# Fitting an antibody to an acidic helix and its neighboring strands

An aspartate sits at the end of a short, acidic helix, just where the chain turns into a loop and heads for a hydrophobic strand. It belongs to our target, a DPH-type MB domain-containing protein, and the binder is an antibody Fv. All structures and binding changes here are computed by a model, and none is measured.

Target sequence: MAVLEVECPICGEVLELTDADRADLQLGDVIICDSCNAEMEVTRNEGEDFDLELLGILTVCPNCSEEFDVTEEMISESSIVQCPHCTAHIELEFEDA

Starting design: VH: EVQLQQSGAELVRAGSSVKMSCKASGYTFNDYGINWVKQRPGQGLEWIGYINIKILFKKYNEKFKGKTTLTVDKSSSTAYMQLRSLTSEDSAVYFCARLVHTGETAYSDYWGQGTTLTVSS VL: DIQMTQTTSSLSASLGDRVTISCRASQDIDDKLNWYQQKPDGTVKLLIYYASSLQSGVPSRFSGSGSGTDYSLTISNLEQEDIATYFCQQYDSSSLTFGGGTKLEIK

Backbone model:
């Protein structure tokens, strides 16, 4: 069984996908990096070609404790986002390393 | 021996949330998925979703998107299902089951005992 | 979604009988069908996977057959322990669906 190695675009963690894992994934499916909670959409899954697109970071709202994605669109202009569940304004912490 | 031990019965108010657990033993937790299934009293089985534990891939029945969150704790070999914004329609028995994917097969070979959820107004 | 129909919701039979439980899919599911047994105490067990493959530890009196949209579970030489509700389930689509179940009783 071949193992396909794919890097997380945020933290660089290597995701190892078996043939069975890849057979279960369809275009538009989302996988989550166990290390940094990056959510990535499958945009190509053909033979050896496997592509992921970053959707955002899975985040827990400090006000209501519900999970939501912090997307690139949400953070492109501001470090403050609104929780889609309780409408609280949440200041995100980013680390530039 | 493969076992899936589910958390005990829950009685909760409408509008609240609940998180139930499914503890796996007797096998390598990361090598299999977990299916979650709903059964209302006197009714059939309804698929909620599953989680591939190795890559944290989740797939949900569209009816349960927004209602349900599936998570795992690899260190304790435990899967969790959270239901939010509870209504009387959520009163049911909820099963977890070990998911086997092998090429062209996908099936649940071991099932938990079920967790009964009762939602009161 | 693929609808799975078990037209017989309840079935009564005698010990030793041969019974057949039918399951119809709303479209061709390419043998991607499983059969589950739910005992009266609520416990659930896999019987048949991939339409006709017998799960380890399941008695050989259980068999699965069919193709395309029409599938069947057959129980030969019915025993008391076979009192249960039987569900088919397809996995050809990404949204898994179960049949409504067939409750089997011994008279």
């Amino acid at each position: 069984m071949a193992v396909l190695e794919v890097e997380c675009p945020i933290c660089g963690e290597v995701l190892e996908l078996t043939d069975a894992d890849r057979a279960d994934l369809q275009l538009g499916d989302v996988i989550i990096c166990d290390s940094c909670n990056a959510e990535m959409e499958v945009t190509r899954n053909e033979g050896e070609d496997f592509d992921l697109e970053l959707l955002g970071i899975l985040t827990v709202c400090p006000n209501c404790s519900e999970e939501f994605d912090v997307t690139e669109e949400m953070i492109s202009e501001s470090s403050i986002v609104q929780c889609p569940h309780c409408t609280a304004h949440i200041e995100l912490e980013f680390e530039d390393a | 021996e493969v076992q899936l031990q589910q958390s005990g019965a829950e009685l909760v108010r409408a509008g609240s949330s609940v998180k139930m657990s499914c503890k796996a033993s007797g096998y390598t937790f990361n090598d299999y998925g977990i299916n979650w299934v709903k059964q209302r009293p006197g009714q059939g089985l309804e698929w909620i979703g599953y989680i591939n534990i190795k890559i944290l891939f989740k797939k949900y029945n569209e009816k349960f998107k927004g209602k349900t969150t599936l998570t795992v704790d690899k260190s304790s070999s435990t899967a969790y299902m959270q239901l939010r914004s509870l209504t009387s329609e959520d009163s049911a028995v909820y099963f977890c089951a070990r998911l086997v994917h092998t090429g062209e097969t996908a099936y649940s070979d071991y099932w938990g005992q079920g967790t009964t959820l009762t939602v009161s107004s | 979604d693929i609808q799975m129909t078990q037209t017989t919701s309840s079935l009564s039979a005698s010990l030793g009988d041969r019974v057949t439980i039918s399951c119809r899919a709303s479209q061709d599911i390419d043998d991607k069908l499983n059969w589950y047994q739910q005992k009266p105490d609520g416990t659930v067990k896999l019987l048949i996977y991939y339409a006709s493959s017998l799960q380890s530890g399941v008695p050989s009196r259980f068999s699965g057959s069919g193709s395309g949209t029409d599938y069947s579970l057959t129980i030969s030489n019915l025993e008391q322990e076979d009192i249960a509700t039987y569900f088919c389930q397809q996995y050809d689509s990404s949204s898994l669906t179960f049949g409504g179940g067939t409750k089997l009783e011994i008279k």

Numbering runs sequentially along each chain, without an antibody scheme, and that aspartate is target D24. The starting design has no reliably predicted binding position. Each candidate is built on the best design so far and compared with it.

## The heavy-chain CDR-H2 loop and its surroundings

Problem: Does heavy-chain I55L improve predicted binding, or is it a liability?

Solution: It improves predicted binding and is carried forward. The antibody now settles into a defined position, with heavy-chain L55 against target L17, D21 and I31 and its backbone hydrogen-bonded to that of target I32. Leucine branches farther from the backbone than isoleucine, which may suit this largely hydrophobic patch.

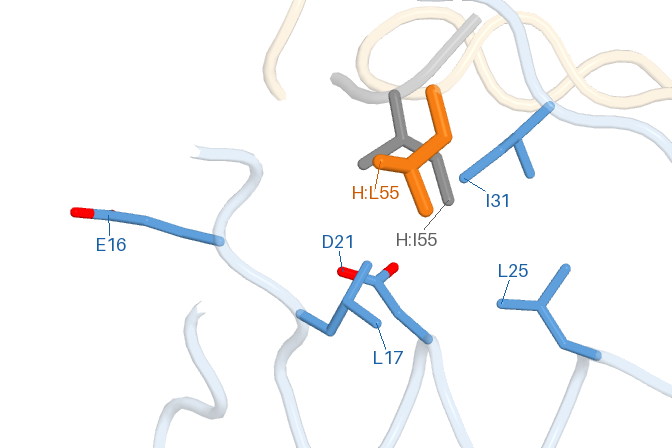
Heavy-chain I55L, with the old side chain in gray, the new one in orange, and target E16, L17, D21, L25 and I31 in blue. Here and below, any dashes link polar atoms that lie close in one sampled model; the text counts only contacts that most of the models share.

Problem: Determine whether predicted binding rises after heavy-chain K59T.

Solution: No, it falls sharply in the model, so the lysine stays. Heavy-chain K59 rests against target D24, hydrogen-bonds to its backbone and forms a salt bridge with target D29. With short, uncharged threonine, the antibody cannot be placed reliably, suggesting that this design depends on the lysine's reach or charge.

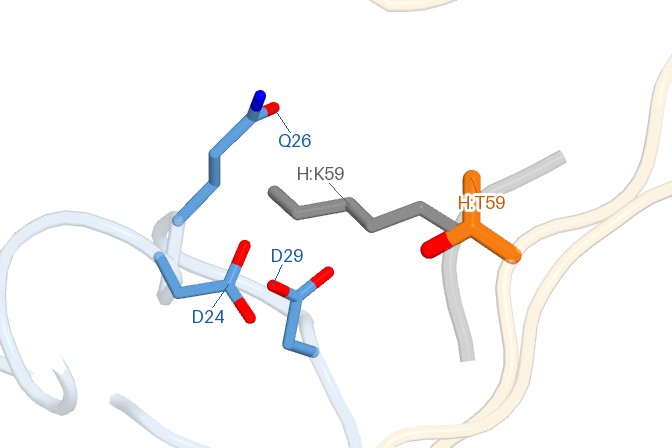
Heavy-chain K59T beside target D24, Q26 and D29.

Problem: What happens to binding if we go with heavy-chain K54Q and T102D?

Solution: Predicted binding gets much weaker, and both are dropped. Heavy-chain K54 bonds to the backbone of target E16 and pairs with target D21, while heavy-chain T102 has no lasting partner. The candidate has no dependable binding position. Removing a positive charge and adding a negative one could each hurt near this acidic surface.

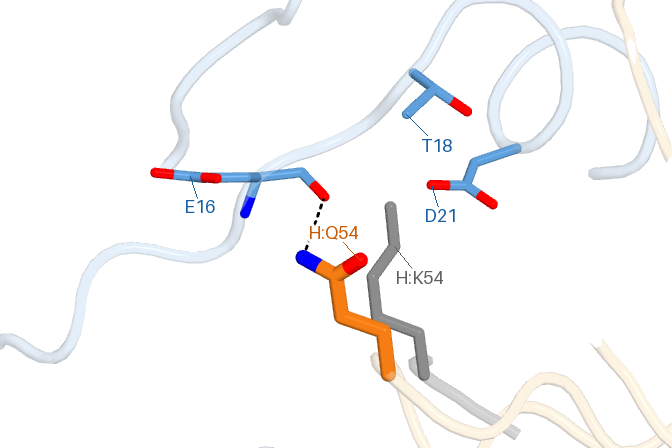
Heavy-chain K54Q near target E16, T18 and D21.

## Around the target's helix and loop

Problem: Does pairing heavy-chain G103L with light-chain S94R weaken binding?

Solution: No, it strengthens predicted binding, and both are kept. Heavy-chain G103 only grazes target A20, whereas leucine lies against target D19 and A20. Light-chain S94 just brushes target Q26, whereas arginine packs and hydrogen-bonds there, bonds to the backbone of target D24, and forms salt bridges with target D24 and D29. Heavy-chain K58 also gains a salt bridge with target E67. Either substitution, or both, could explain the gain.

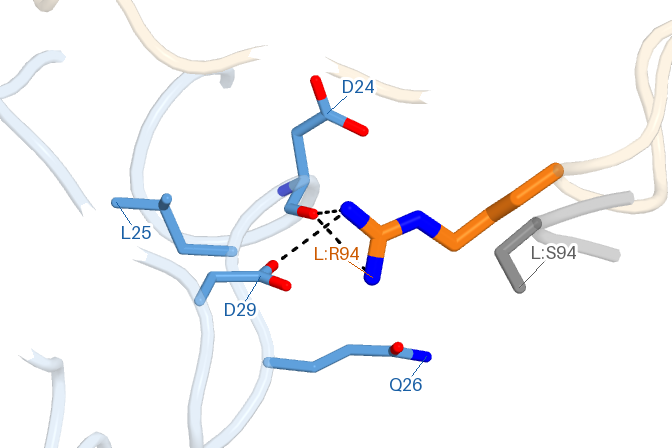
Light-chain S94R beside target D24, L25, Q26 and D29.

Problem: What do heavy-chain N52D and light-chain R94K do to affinity?

Solution: They lower predicted affinity greatly, and neither is kept. Heavy-chain N52 hydrogen-bonds to target D21, so aspartate there puts like charges side by side. Light-chain K94 still touches target Q26 but loses the arginine's hydrogen bonds and salt bridges. Both substitutions look conservative, yet each disrupts specific chemistry that may matter.

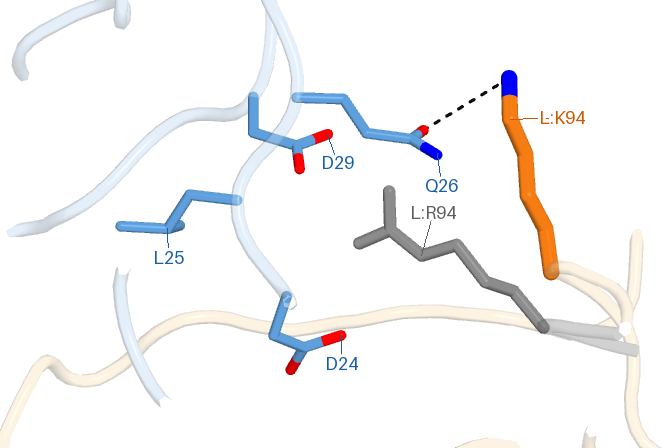
Light-chain R94K with target D24, L25, Q26 and D29.

Problem: How does heavy-chain K58R stack up against the best design so far?

Solution: It is roughly level on predicted binding, and the lysine stays. The salt bridge to target E67 disappears, and arginine only skims target I32. That bridge therefore seems to contribute little.

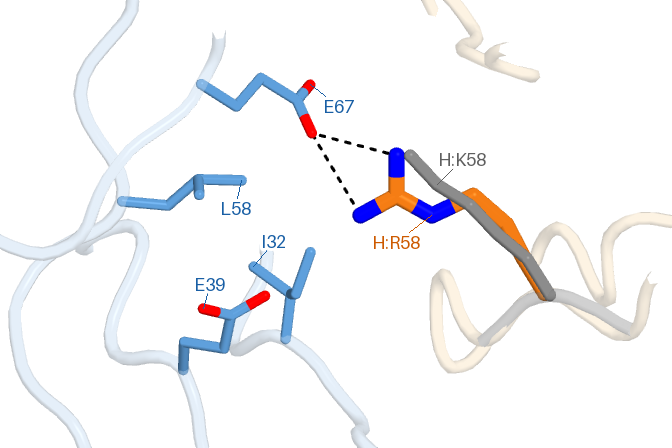
Heavy-chain K58R near target I32, E39, L58 and E67.

Problem: Does reverting with heavy-chain L55I and L103G improve binding, or is it a liability?

Solution: It's a large predicted liability, so both leucines remain. Heavy-chain I55 keeps target L17, I31 and the backbone bond to target I32, but no longer packs against target D21. Heavy-chain G103 gives up target D19 and scarcely reaches target A20. Meanwhile, heavy-chain F57 shifts from target D24 to D29, and light-chain R94 loses its bond to the backbone of target D24. A looser hold on the helix is a plausible cause.

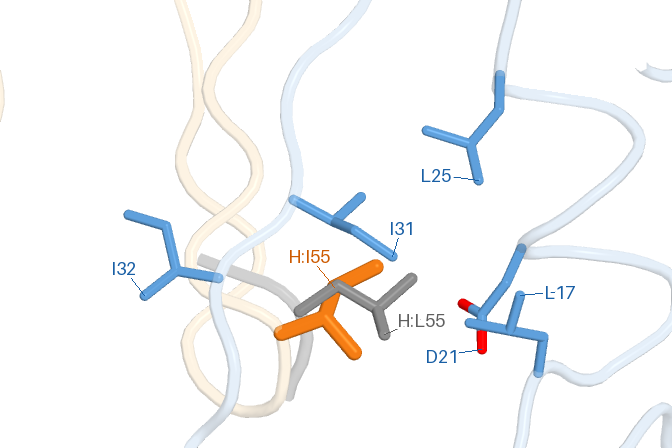
Heavy-chain L55I among target L17, D21, L25, I31 and I32.

Problem: Determine whether binding rises after heavy-chain K58Y and light-chain R94F.

Solution: No, predicted binding falls, and both are discarded. Neither aromatic ring finds a stable partner, so the bridge to target E67 goes, along with the arginine's bonds to target D24, Q26 and D29. Because heavy-chain K58R loses that bridge harmlessly, light-chain R94F is the likelier cause, though it is not tested alone.

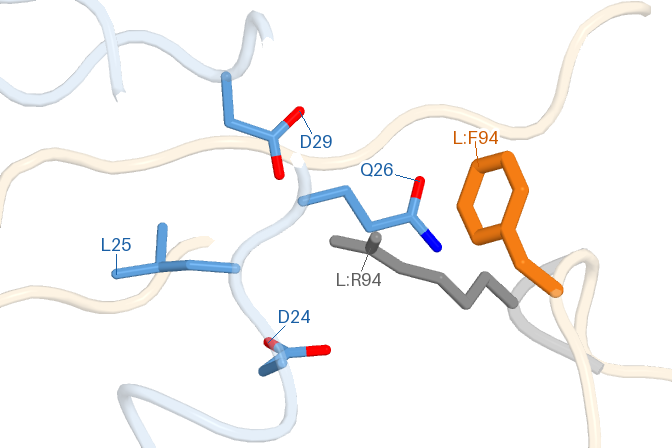
Light-chain R94F near target D24, L25, Q26 and D29.

## The heavy-chain loops between helix and strand

Problem: What happens to binding with heavy-chain F57H and A106K?

Solution: It is predicted to improve, and both are carried forward. Heavy-chain F57 lies against target D24, L25 and I31. Histidine keeps the first two and trades target I31 for packing and a hydrogen bond with target D29. Heavy-chain K106 forms a salt bridge with target D24, where alanine has no steady contact, while heavy-chain K58 loses its bridge to target E67. Both new side chains complement acidic residues, so the credit cannot be assigned to one.

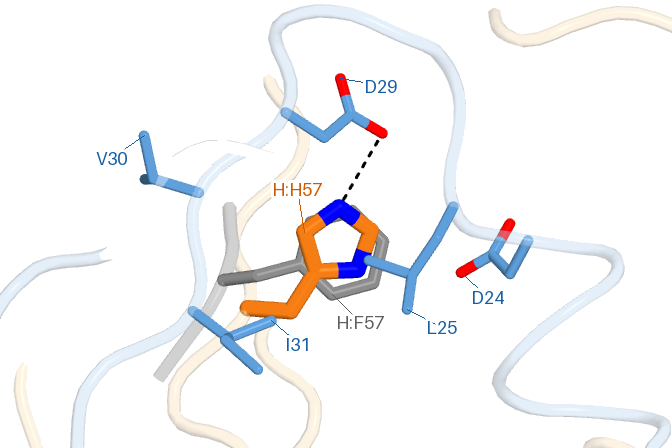
Heavy-chain F57H beside target D24, L25, D29, V30 and I31.

Problem: Do heavy-chain N52A and L55W weaken binding?

Solution: Yes, severely in the model, and neither is kept. Alanine cannot make the asparagine's hydrogen bond to target D21. Tryptophan retains target L17, I31 and I32, but leaves target D21 and spreads onto target L15 and E16. Heavy-chain K54 loses its bonds to target E16 and D21, and heavy-chain H57 swaps packing for a hydrogen bond at target D24. The losses around target D21 probably outweigh the new contacts.

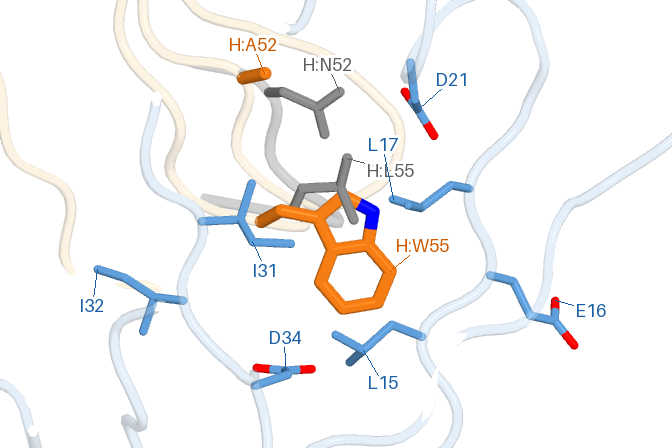
Heavy-chain L55W and N52A with target L15, E16, L17, D21, I31 and I32.

## The light-chain CDR-L3 loop and heavy-chain position 59

Problem: What do light-chain S93D and S95L do to affinity?

Solution: Nothing meaningful; predicted affinity holds steady, and both serines stay. Neither position engages the target consistently, before or after. Heavy-chain K59 stops packing against target D24 at no apparent cost.

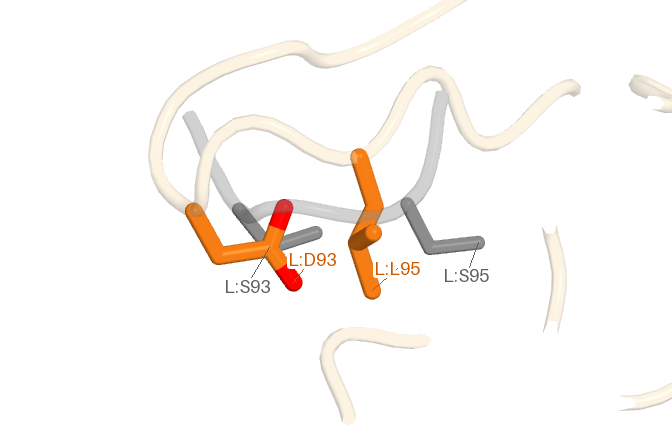
Light-chain S93D and S95L, with no target residue close enough to draw.

Problem: How does light-chain S93D alone compare with the best design so far?

Solution: It is roughly level on predicted binding and is not adopted. Again the aspartate finds no partner, and heavy-chain K59 loses its packing against target D24. An added negative charge seems tolerable at this distance from the target.

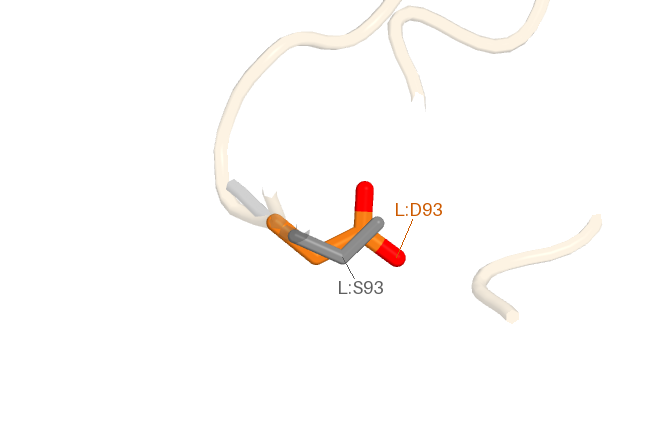
Light-chain S93D, with no target residue within drawing range.

Problem: Do heavy-chain K59L and light-chain S95L improve binding, or are they a liability?

Solution: Neither; the pair is predicted to be neutral and is set aside. In the best design so far, heavy-chain K59 engages target D24 through packing, a backbone hydrogen bond and a salt bridge. Leucine makes only glancing contact there, and light-chain L95 stays clear of the target. The lost contacts would suggest a penalty, but none appears.

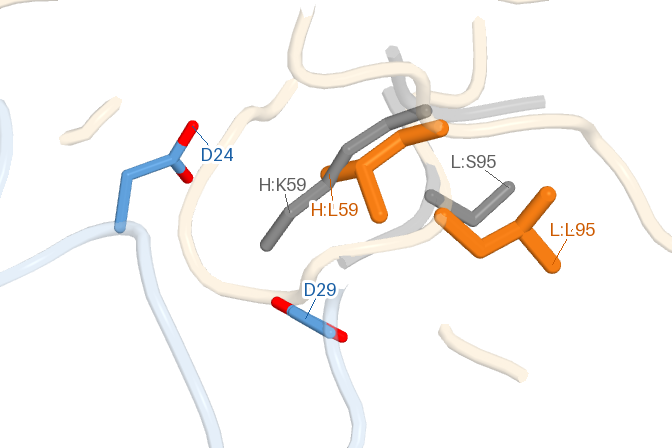
Heavy-chain K59L and light-chain S95L, shown with target D24 and D29.

Problem: Determine whether binding rises after heavy-chain K59L alone.

Solution: No, predicted binding stays flat, and the lysine remains. The same bonds to target D24 vanish, so light-chain S95L is evidently not masking a loss. The contacts do not settle why heavy-chain K59T fares so differently. Light-chain R94 and heavy-chain K106, both added since, may make this charge redundant, or threonine may simply fit worse than leucine.

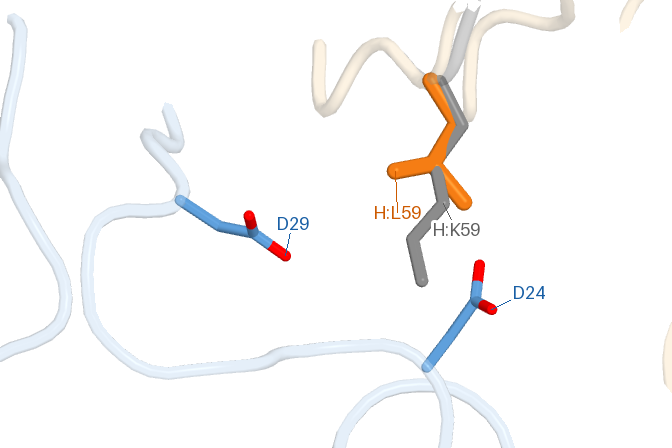
Heavy-chain K59L beside target D24 and D29.

## CDR-H2 along the target's strand

Problem: What happens to binding if we go with heavy-chain N52L and L56I?

Solution: Predicted binding gets weaker, and both are dropped. Heavy-chain L52 only brushes target D21 and D24, without the asparagine's hydrogen bond. Heavy-chain I56 still packs against target I32 and takes over the backbone bond from heavy-chain L55. Heavy-chain K54 loses target E16 and D21. New bonds from heavy-chain H57 to target D24 and heavy-chain K58 to target E67 apparently fail to compensate.

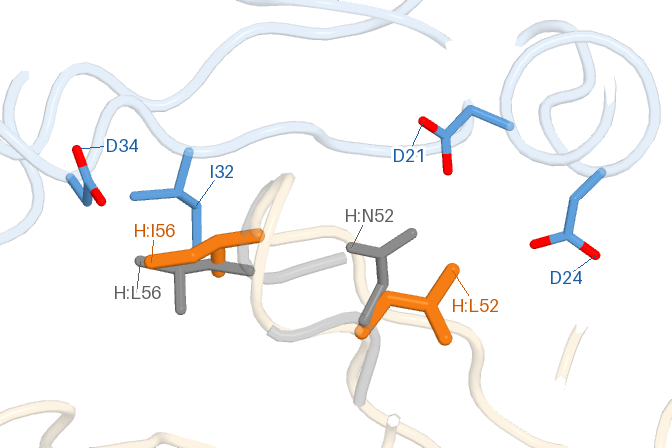
Heavy-chain L56I and N52L near target D21, D24, I32 and D34.

Problem: Do heavy-chain L56Y and H57Y weaken binding?

Solution: Yes, they are predicted to, and neither is kept. Heavy-chain Y56 rests on target I32, as leucine does. Heavy-chain Y57 keeps target D24 and L25, adding a hydrogen bond to the former and packing against target I31, but loses the histidine's contacts with target D29. That loss may matter, although extra bulk at either position could also be responsible.

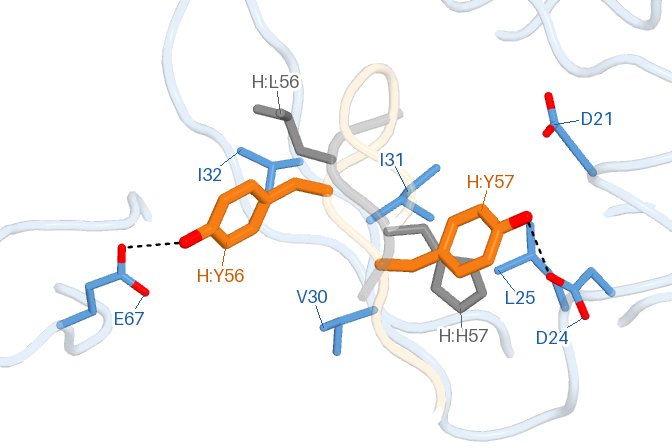
Heavy-chain H57Y and L56Y with target D21, D24, L25, V30, I31 and I32.

## The whole interface

The best design overall carries heavy-chain I55L, F57H, G103L and A106K, plus light-chain S94R. Its predicted binding is far better than the start's, and its interface is modelled with moderate confidence.

Final design: VH: EVQLQQSGAELVRAGSSVKMSCKASGYTFNDYGINWVKQRPGQGLEWIGYINIKLLHKKYNEKFKGKTTLTVDKSSSTAYMQLRSLTSEDSAVYFCARLVHTLETKYSDYWGQGTTLTVSS VL: DIQMTQTTSSLSASLGDRVTISCRASQDIDDKLNWYQQKPDGTVKLLIYYASSLQSGVPSRFSGSGSGTDYSLTISNLEQEDIATYFCQQYDSRSLTFGGGTKLEIK

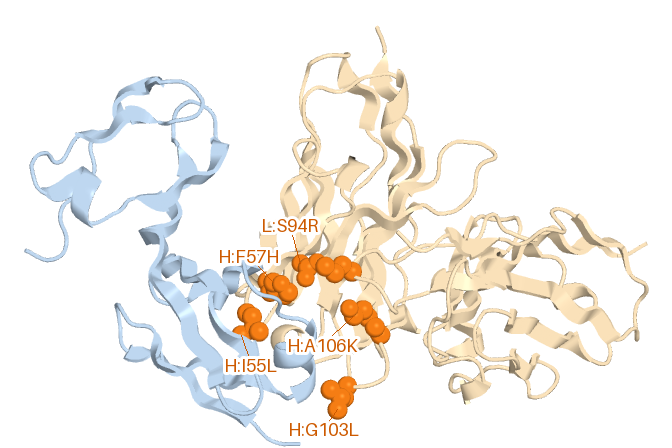
The final complex, with the target in pale blue, the binder in pale orange, and side chains that differ from the start as orange spheres.

## What this target wants from a binder

The predictions favor positive charges and hydrogen-bond donors facing the acidic helix. Target D24 is surrounded by heavy-chain Y50, H57, K59, H101 and K106, while target D21 pairs with heavy-chain N52 and K54. Every candidate that replaces either of those last two does worse, though always alongside another substitution. Farther out, heavy-chain framework residues K74 and R84 form salt bridges with target D34 and E66, respectively, but their importance is untested.

For packing, the predictions favor medium-sized hydrophobic side chains. The clearest case is leucine at heavy-chain 55, against target L17, D21 and I31, with its backbone bonded to target I32. Paired substitutions also support leucines at heavy-chain 56 and 103, histidine at heavy-chain 57 beside target D29, and arginine at light-chain 94, which in the final model holds only target Q26.

Heavy-chain 58 accepts arginine, heavy-chain 59 accepts leucine in the improved interface, and light-chain 93 and 95 tolerate the substitutions tried, all without gain. The predictions argue against placing negative charge beside target D21, stripping away its polar partners, or crowding heavy-chain positions 55 to 57 with larger aromatic rings.